Mutating an antibody Fv against a DUF465 domain-containing protein

The target was a bacterial DUF465 domain-containing protein, possibly just one domain of it. Its site was a helical surface where leucines and aromatic residues lay among charged side chains.

Target sequence: MENYSAEHNELVNQLRALYKKHRELDNFIVQRYNEYAPNEEIVRLKTKKLWYKDEIHRLETNLRTLA

Starting antibody Fv: VH: QVQLQESGPGLVAPSQSLSITCTVSGFSLTSSSVNWVRQPPGKGLEWLGMIYYAGSTYYNSALKSRLSISKDNSKSQVFLKMNSLHTDDTARYYCARDTFFGMDYWGQGTTLTVSS VL: DIVLTQSPASLSASVGETVTITCRASGNVISMLAWYQQKQGKSPQLLVYSASYLADGVPSRFSGSGSGTQYSLKINSLQPEDFGSYYCQHKLLPPYTFGGGTKLEIK

Modelled complex:
């Protein structure tokens, strides 16, 4: 329990990167909306945000199941 | 382990069509997207397109009229087709697994030569 | 489409030197930027993701930085195995374009 595997540490790093990008993407979508970006672009950015959310859940599950 | 392997015709004549198959193992095409990238001899990498795990496709803007990407999830295969070949299409063609971070696993590539 | 401009296009350096390669994007990619290393005759390998995170197994002498439209890859204390070509790629929205590349050669 006191030693972390290279796999554990990589998952933690990936999760930190995903959390940060999810927050930054959320802010970016607001910015692009306020700049009157085409609706297609906004939809694509929101879809990418959902994919980040799904990946975060996947990696959190993987981290919890590391025995 | 995760592997991708490209297979193609090697040599084709101008104006003909290219078909390259990417066979993947160690991951499912229902949960991972795949990119296609080419590299002409002595030159840099050029992104060609991708197919999302859900099936939608995106293409290089300059090439999209000539490109088609499809897949067969049950056979673990992704297909690249390119019409109206030119000698400029001579390159090494790669497929690579897509992630939110970048392309983490690449095939070894297959060489296409377009020559009369 | 977002255009990535790498500089320099080529660079000569000696083992033990520190080098920096830059990548400028034509629009804000919000640090959704990857770096790849390609050794002669080999497939590219992911080196850095999200601008500053090292891929698994990459030595700590590599570091990435930047935000917005300006990004850098730094290699401290060059080793013989670091010579080859380096590419940046953005991951904001398709098309996921690459930079033109930087060839790093032994001086």
């Amino acid at each position: 329990m006191e030693n972390y595997s290279a796999e554990h540490n990589e998952l933690v790093n990936q999760l930190r990167a995903l959390y940060k990008k999810h927050r930054e993407l959320d802010n970016f979508i607001v910015q692009r909306y306020n700049e009157y970006a085409p609706n297609e672009e906004i939809v694509r950015l929101k879809t990418k945000k959902l994919w980040y959310k799904d990946e975060i859940h996947r990696l959190e599950t993987n981290l919890r199941t590391l025995a | 382990q995760v592997q991708l392997q490209e297979s193609g015709p090697g040599l084709v004549a101008p104006s003909q069509s290219l078909s390259i198959t990417c066979t993947v193992s160690g991951f499912s095409l229902t949960s991972s997207s795949v990119n296609w990238v080419r590299q002409p001899p002595g030159k840099g990498l050029e992104w060609l397109g991708m197919i999302y795990y859900a099936g939608s496709t995106y293409y290089n803007s300059a090439l999209k009229s000539r490109l088609s990407i499809s897949k067969d999830n049950s056979k673990s295969q992704v297909f690249l087709k390119m019409n109206s070949l030119h000698t400029d299409d001579t390159a090494r063609y790669y497929c690579a697994r897509d992630t939110f971070f970048g392309m983490d696993y690449w095939g070894q590539g297959t060489t296409l030569t377009v020559s009369s | 489409d977002i255009v990535l401009t790498q500089s320099p296009a080529s660079l000569s350096a000696s083992v033990g030197e520190t080098v920096t390669i830059t990548c400028r994007a034509s629009g804000n990619v919000i640090s959704m930027l990857a770096w790849y290393q390609q050794k002669q005759g080999k497939s590219p390998q992911l080196l850095v993701y999200s601008a500053s995170y090292l891929a698994d197994g990459v030595p700590s002498r590599f570091s990435g930085s930047g935000s917005g439209t300006q990004y850098s890859l730094k290699i401290n204390s060059l080793q013989p195995e670091d010579f080859g070509s380096y590419y940046c790629q953005h991951k904001l929205l398709p098309p996921y374009t690459f930079g033109g590349g930087t060839k790093l050669e032994i001086k």

Residues are numbered sequentially along each chain, not by an antibody scheme. Every structure and binding outcome here was computed rather than measured.

The first step was light-chain I30V, in CDR-L1. What it did to predicted binding was essentially nothing. I30 had rested against target L25 and F28; the smaller valine kept F28 and traded L25 for E24, apparently an adequate substitute. The starting design remained the running best.

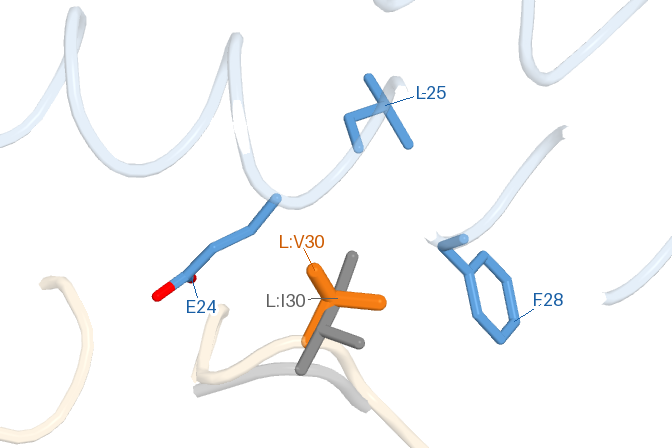
Light-chain I30V near target E24, L25 and F28, with the old side chain gray, the new one orange and target residues blue, as in all close-ups. Each close-up shows one of several predicted models, with close polar atoms joined by dashes; the text counts only contacts that most of the models share.

With light-chain Y96L, in CDR-L3, the modelled association seemed to hold. Leucine lost the tyrosine's hydrogen bond to target K48 and made no lasting contact. Perhaps the backbone bonds from light-chain K91 and L92 held that lysine well enough.

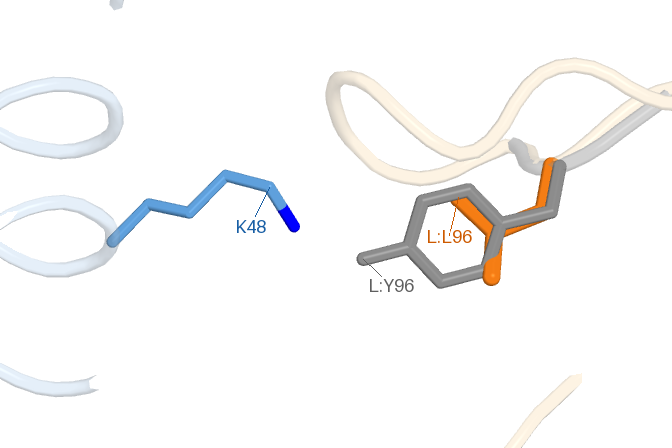
Light-chain Y96L beside target K48.

The predicted binding verdict for light-chain L54F, in CDR-L2, was steady. L54 had only grazed target E10, and phenylalanine found no regular partner, as suits a peripheral position.

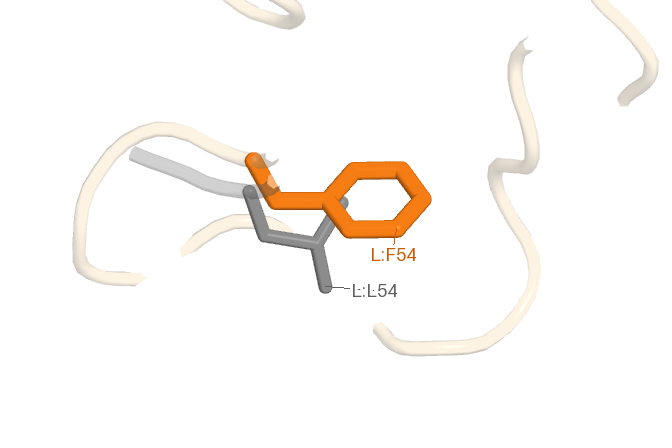
Light-chain L54F, with no target residue close enough to be drawn.

Light-chain L92D, in CDR-L3, was strongly unfavorable for predicted binding. L92 had lain against target F28 while its backbone hydrogen-bonded to K48. The variant could not be placed reliably, so its contacts were unknown, but a carboxylate would plausibly give up water at a high cost beside that aromatic ring.

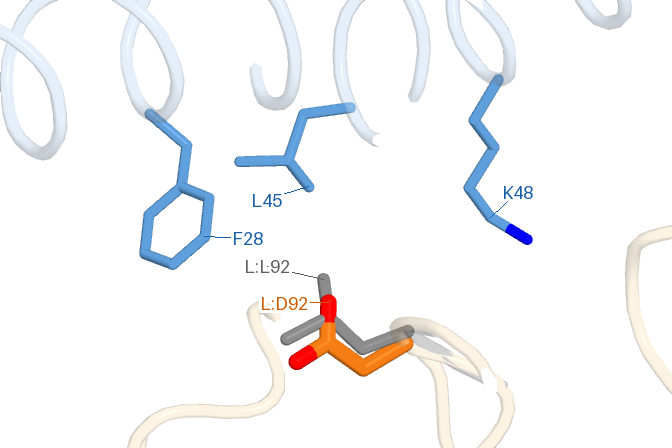
Light-chain L92D laid onto the earlier design's pose, with target F28, L45 and K48.

What light-chain I30L did to predicted binding, relative to the running best, was reduce it. Leucine kept target L25 and F28, reached E24 and formed a backbone hydrogen bond to K21, so the contacts did not explain the loss. Possibly the loop preferred the beta-branched shape shared by isoleucine and valine.

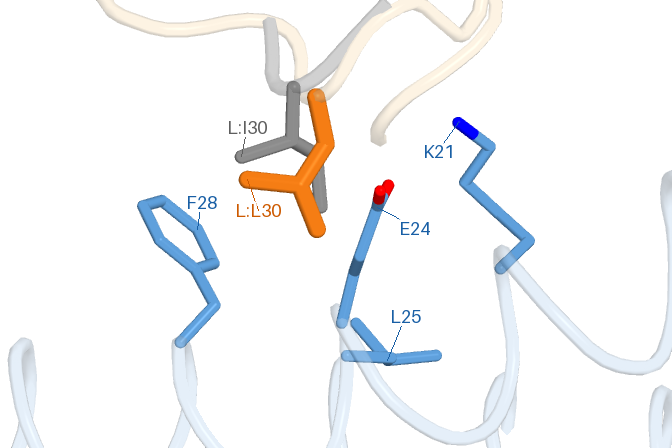
Light-chain I30L among target K21, E24, L25 and F28.

With heavy-chain Y58F, in CDR-H2, the computed association seemed unchanged. Removing the hydroxyl loosened the ring's contact with target R44 to a faint touch, suggesting that this contact contributed little.

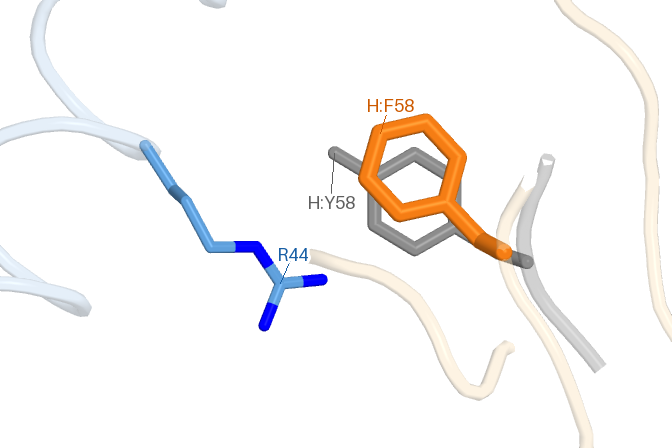
Heavy-chain Y58F beside target R44.

For heavy-chain Y58R, the predicted verdict was steady. Arginine exchanged the R44 contact for a salt bridge with target E40, and the pose shifted. Heavy-chain S56 hydrogen-bonded to E40, while heavy-chain Y52 and F100 left target W51 for R44, F100 also losing L18. The gains may simply have offset the losses.

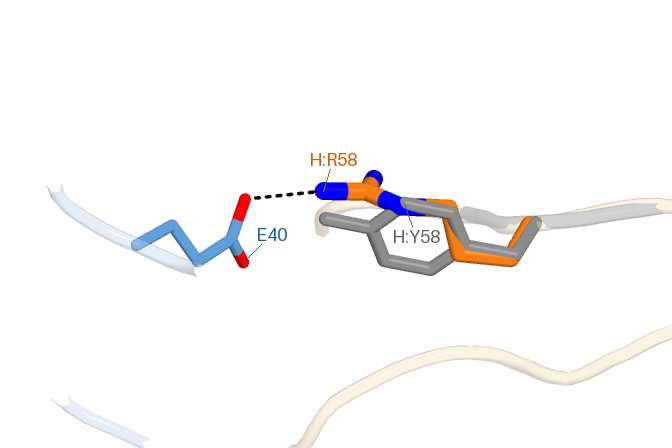
Heavy-chain Y58R near target E40, with the old binder laid onto the new pose.

Heavy-chain F100L, in CDR-H3, was favorable for predicted binding. Phenylalanine had contacted target L18, W51, Y52 and E55; leucine kept all but L18. The contacts alone did not account for the gain, though a smaller nonpolar side chain may have fitted more easily against the target's aromatic rings. This variant became the running best, and later steps carried L100.

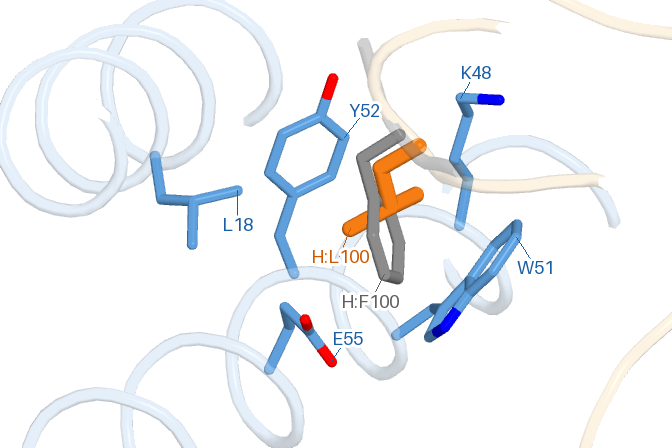
Heavy-chain F100L among target L18, K48, W51, Y52 and E55.

Light-chain Y53F, in CDR-L2, did essentially nothing to predicted binding. The ring stayed against target R16 and A17 and lost N13, so the hydroxyl appeared dispensable.

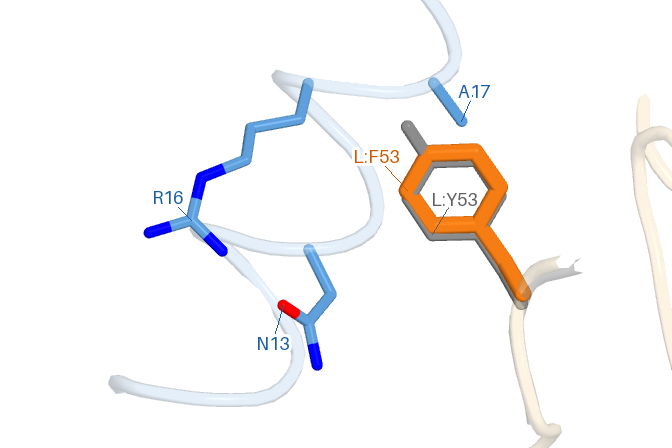
Light-chain Y53F near target N13, R16 and A17.

With light-chain Y49S, in the framework, the modelled association seemed to deteriorate. Tyrosine had only brushed target E10, N13, Q14 and A17, and serine made no lasting contact. Heavy-chain F101 also lost target Q14 and A17, suggesting that the tyrosine's bulk had helped position this CDR-H3 residue.

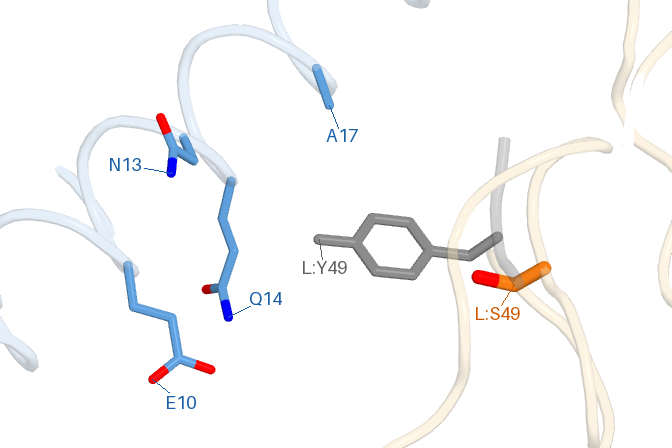
Light-chain Y49S near target E10, N13, Q14 and A17.

The verdict for heavy-chain F101W was worsened binding in the prediction. Tryptophan kept target Q14 and L18 but lost A17. The larger ring may have been unable to sit as closely against the helix.

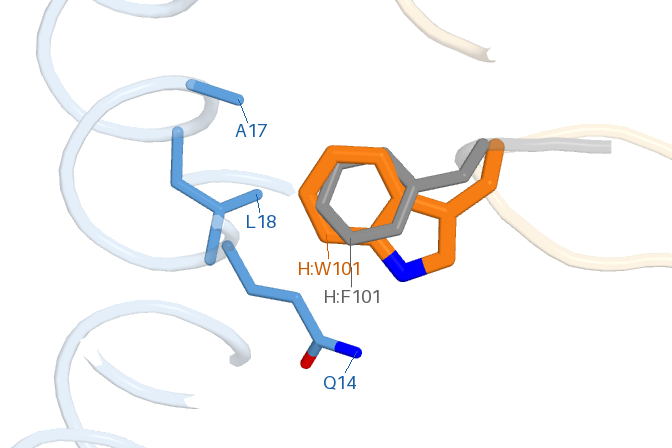
Heavy-chain F101W beside target Q14, A17 and L18.

Light-chain S50W, in CDR-L2, was unfavorable for predicted binding. Serine had lightly touched target A17 and K21, whereas tryptophan pressed against both, plus L18 and Y52. Heavy-chain F101 again lost Q14 and A17, so the new contacts probably came from crowding into space it needed.

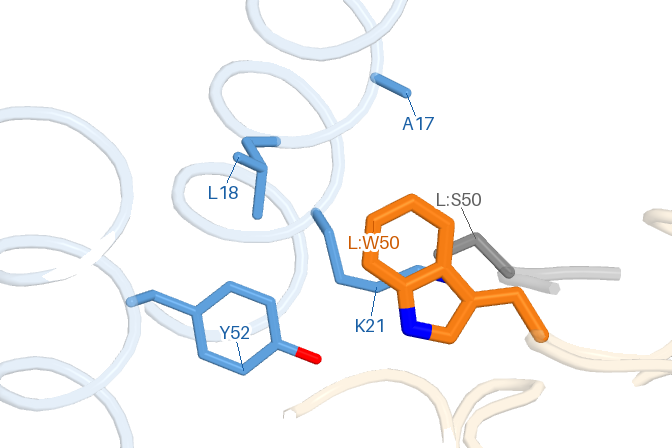
Light-chain S50W among target A17, L18, K21 and Y52.

Relative to the running best, heavy-chain Y58W did essentially nothing to computed binding. Tryptophan leaned on target R44 as tyrosine had, and its extra surface brought no new partner.

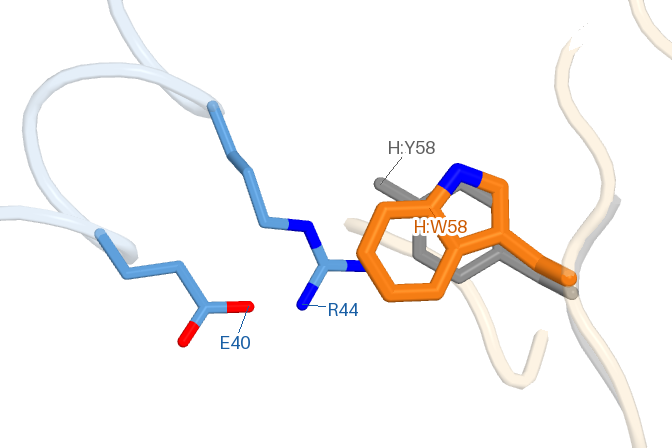
Heavy-chain Y58W near target E40 and R44.

With light-chain I30E, the predicted association seemed to deteriorate sharply. In the running best, I30 covered target L25 and F28 and made a backbone hydrogen bond to K21. No trustworthy pose emerged for the variant. A negative charge facing that nonpolar patch, near target E24, was a likely cause.

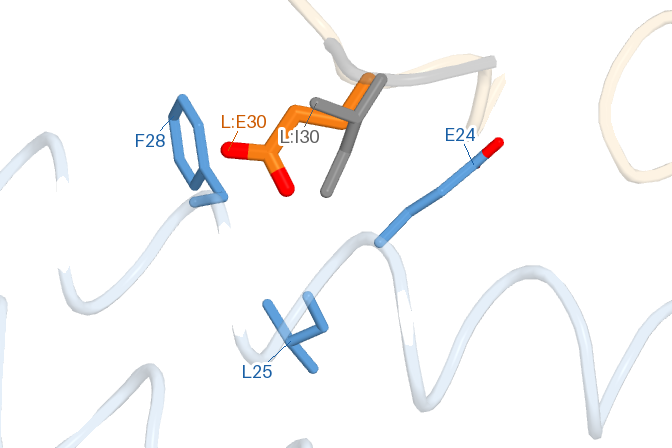
Light-chain I30E laid onto the earlier design's pose, with target E24, L25 and F28.

The computed binding verdict for light-chain D56N, in CDR-L2, was steady. Asparagine removed a like-charge pairing with target E10 and kept only a slight touch. Water may already have screened the repulsion at this edge.

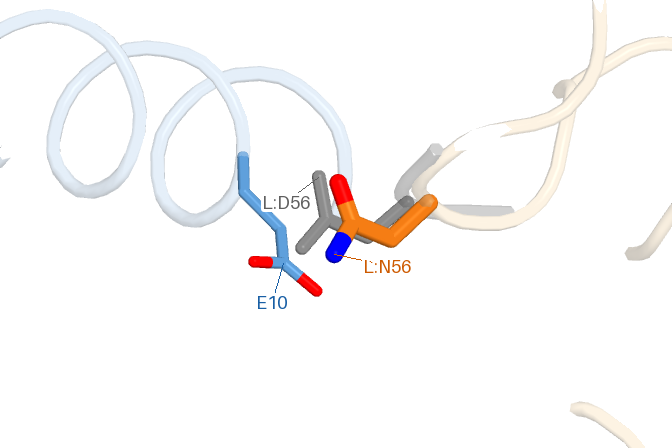
Light-chain D56N beside target E10.

Light-chain L92E was strongly unfavorable for predicted binding. Leucine's contact with target F28 and its backbone bond to K48 gave way to an uncertain pose. Glutamate's extra length over aspartate did not help, which pointed to charge or lost nonpolar surface as the problem, despite the nearby lysine.

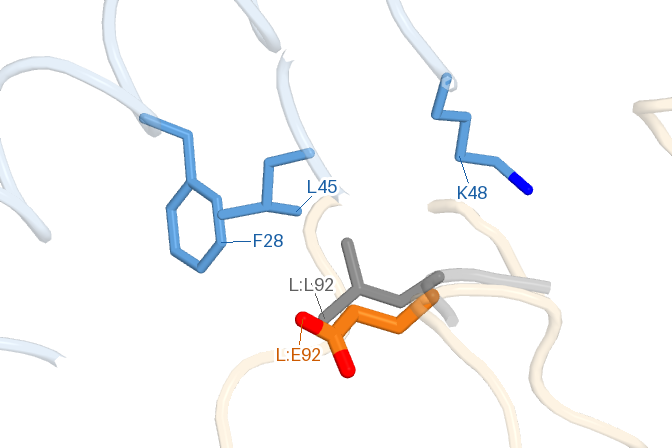
Light-chain L92E laid onto the earlier design's pose, with target F28, L45 and K48.

What light-chain L93Y, in CDR-L3, did to predicted binding was improve it. Tyrosine kept target R44 and L45 and reached E41, its ring and hydroxyl plausibly suiting this partly nonpolar, partly charged surface. Heavy-chain M50 and Y58 gained contact with target W51, and heavy-chain Y52 hydrogen-bonded to target D54. Meanwhile heavy-chain F101 lost Q14, light-chain M32 lost K21 and light-chain Y53 lost A17. The benefit may therefore have come partly from resettling the wider interface. The mutation was kept.

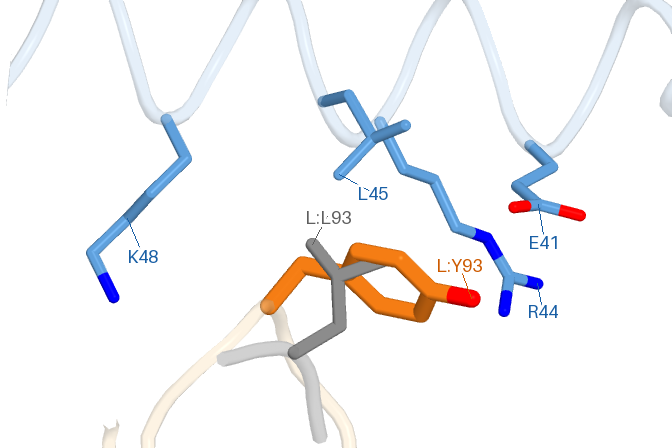
Light-chain L93Y among target E41, R44, L45 and K48.

The best design overall carried heavy-chain F100L and light-chain L93Y. It was predicted to bind far better than the start, with a confidently modelled interface.

Final sequence: VH: QVQLQESGPGLVAPSQSLSITCTVSGFSLTSSSVNWVRQPPGKGLEWLGMIYYAGSTYYNSALKSRLSISKDNSKSQVFLKMNSLHTDDTARYYCARDTLFGMDYWGQGTTLTVSS VL: DIVLTQSPASLSASVGETVTITCRASGNVISMLAWYQQKQGKSPQLLVYSASYLADGVPSRFSGSGSGTQYSLKINSLQPEDFGSYYCQHKLYPPYTFGGGTKLEIK

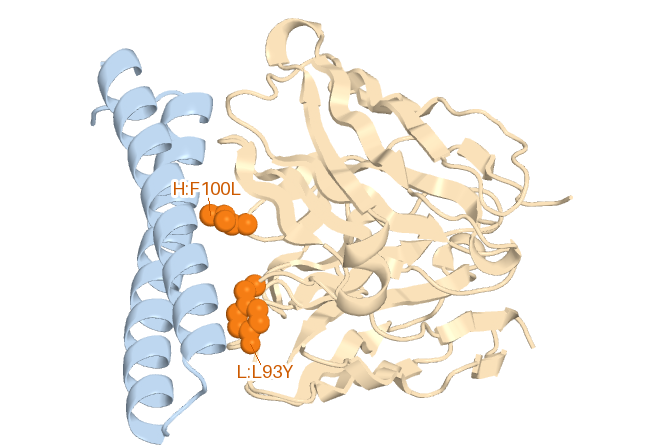
The whole final complex, with the target pale blue, the binder pale orange and side chains that differ from the start as orange spheres.

For this target, the predictions favored nonpolar cover of L25, F28 and L45, supplied by isoleucine or valine at light-chain 30 and leucine at light-chain 92, with tyrosine at light-chain 93 spanning target E41, R44 and L45. They favored leucine at heavy-chain 100 against target W51 and Y52, and phenylalanine at heavy-chain 101 against A17 and L18, apparently helped by a bulky light-chain Y49 and a small light-chain S50. Backbone hydrogen bonds from CDR-L3 held target K48 in the final model.

The predictions argued most strongly against acidic side chains at light-chain 30 and 92, and also against leucine at light-chain 30, serine at light-chain 49, and tryptophan at light-chain 50 or heavy-chain 101. Heavy-chain 58 and light-chain 53, 54, 56 and 96 tolerated the mutations tried, but offered no predicted gain.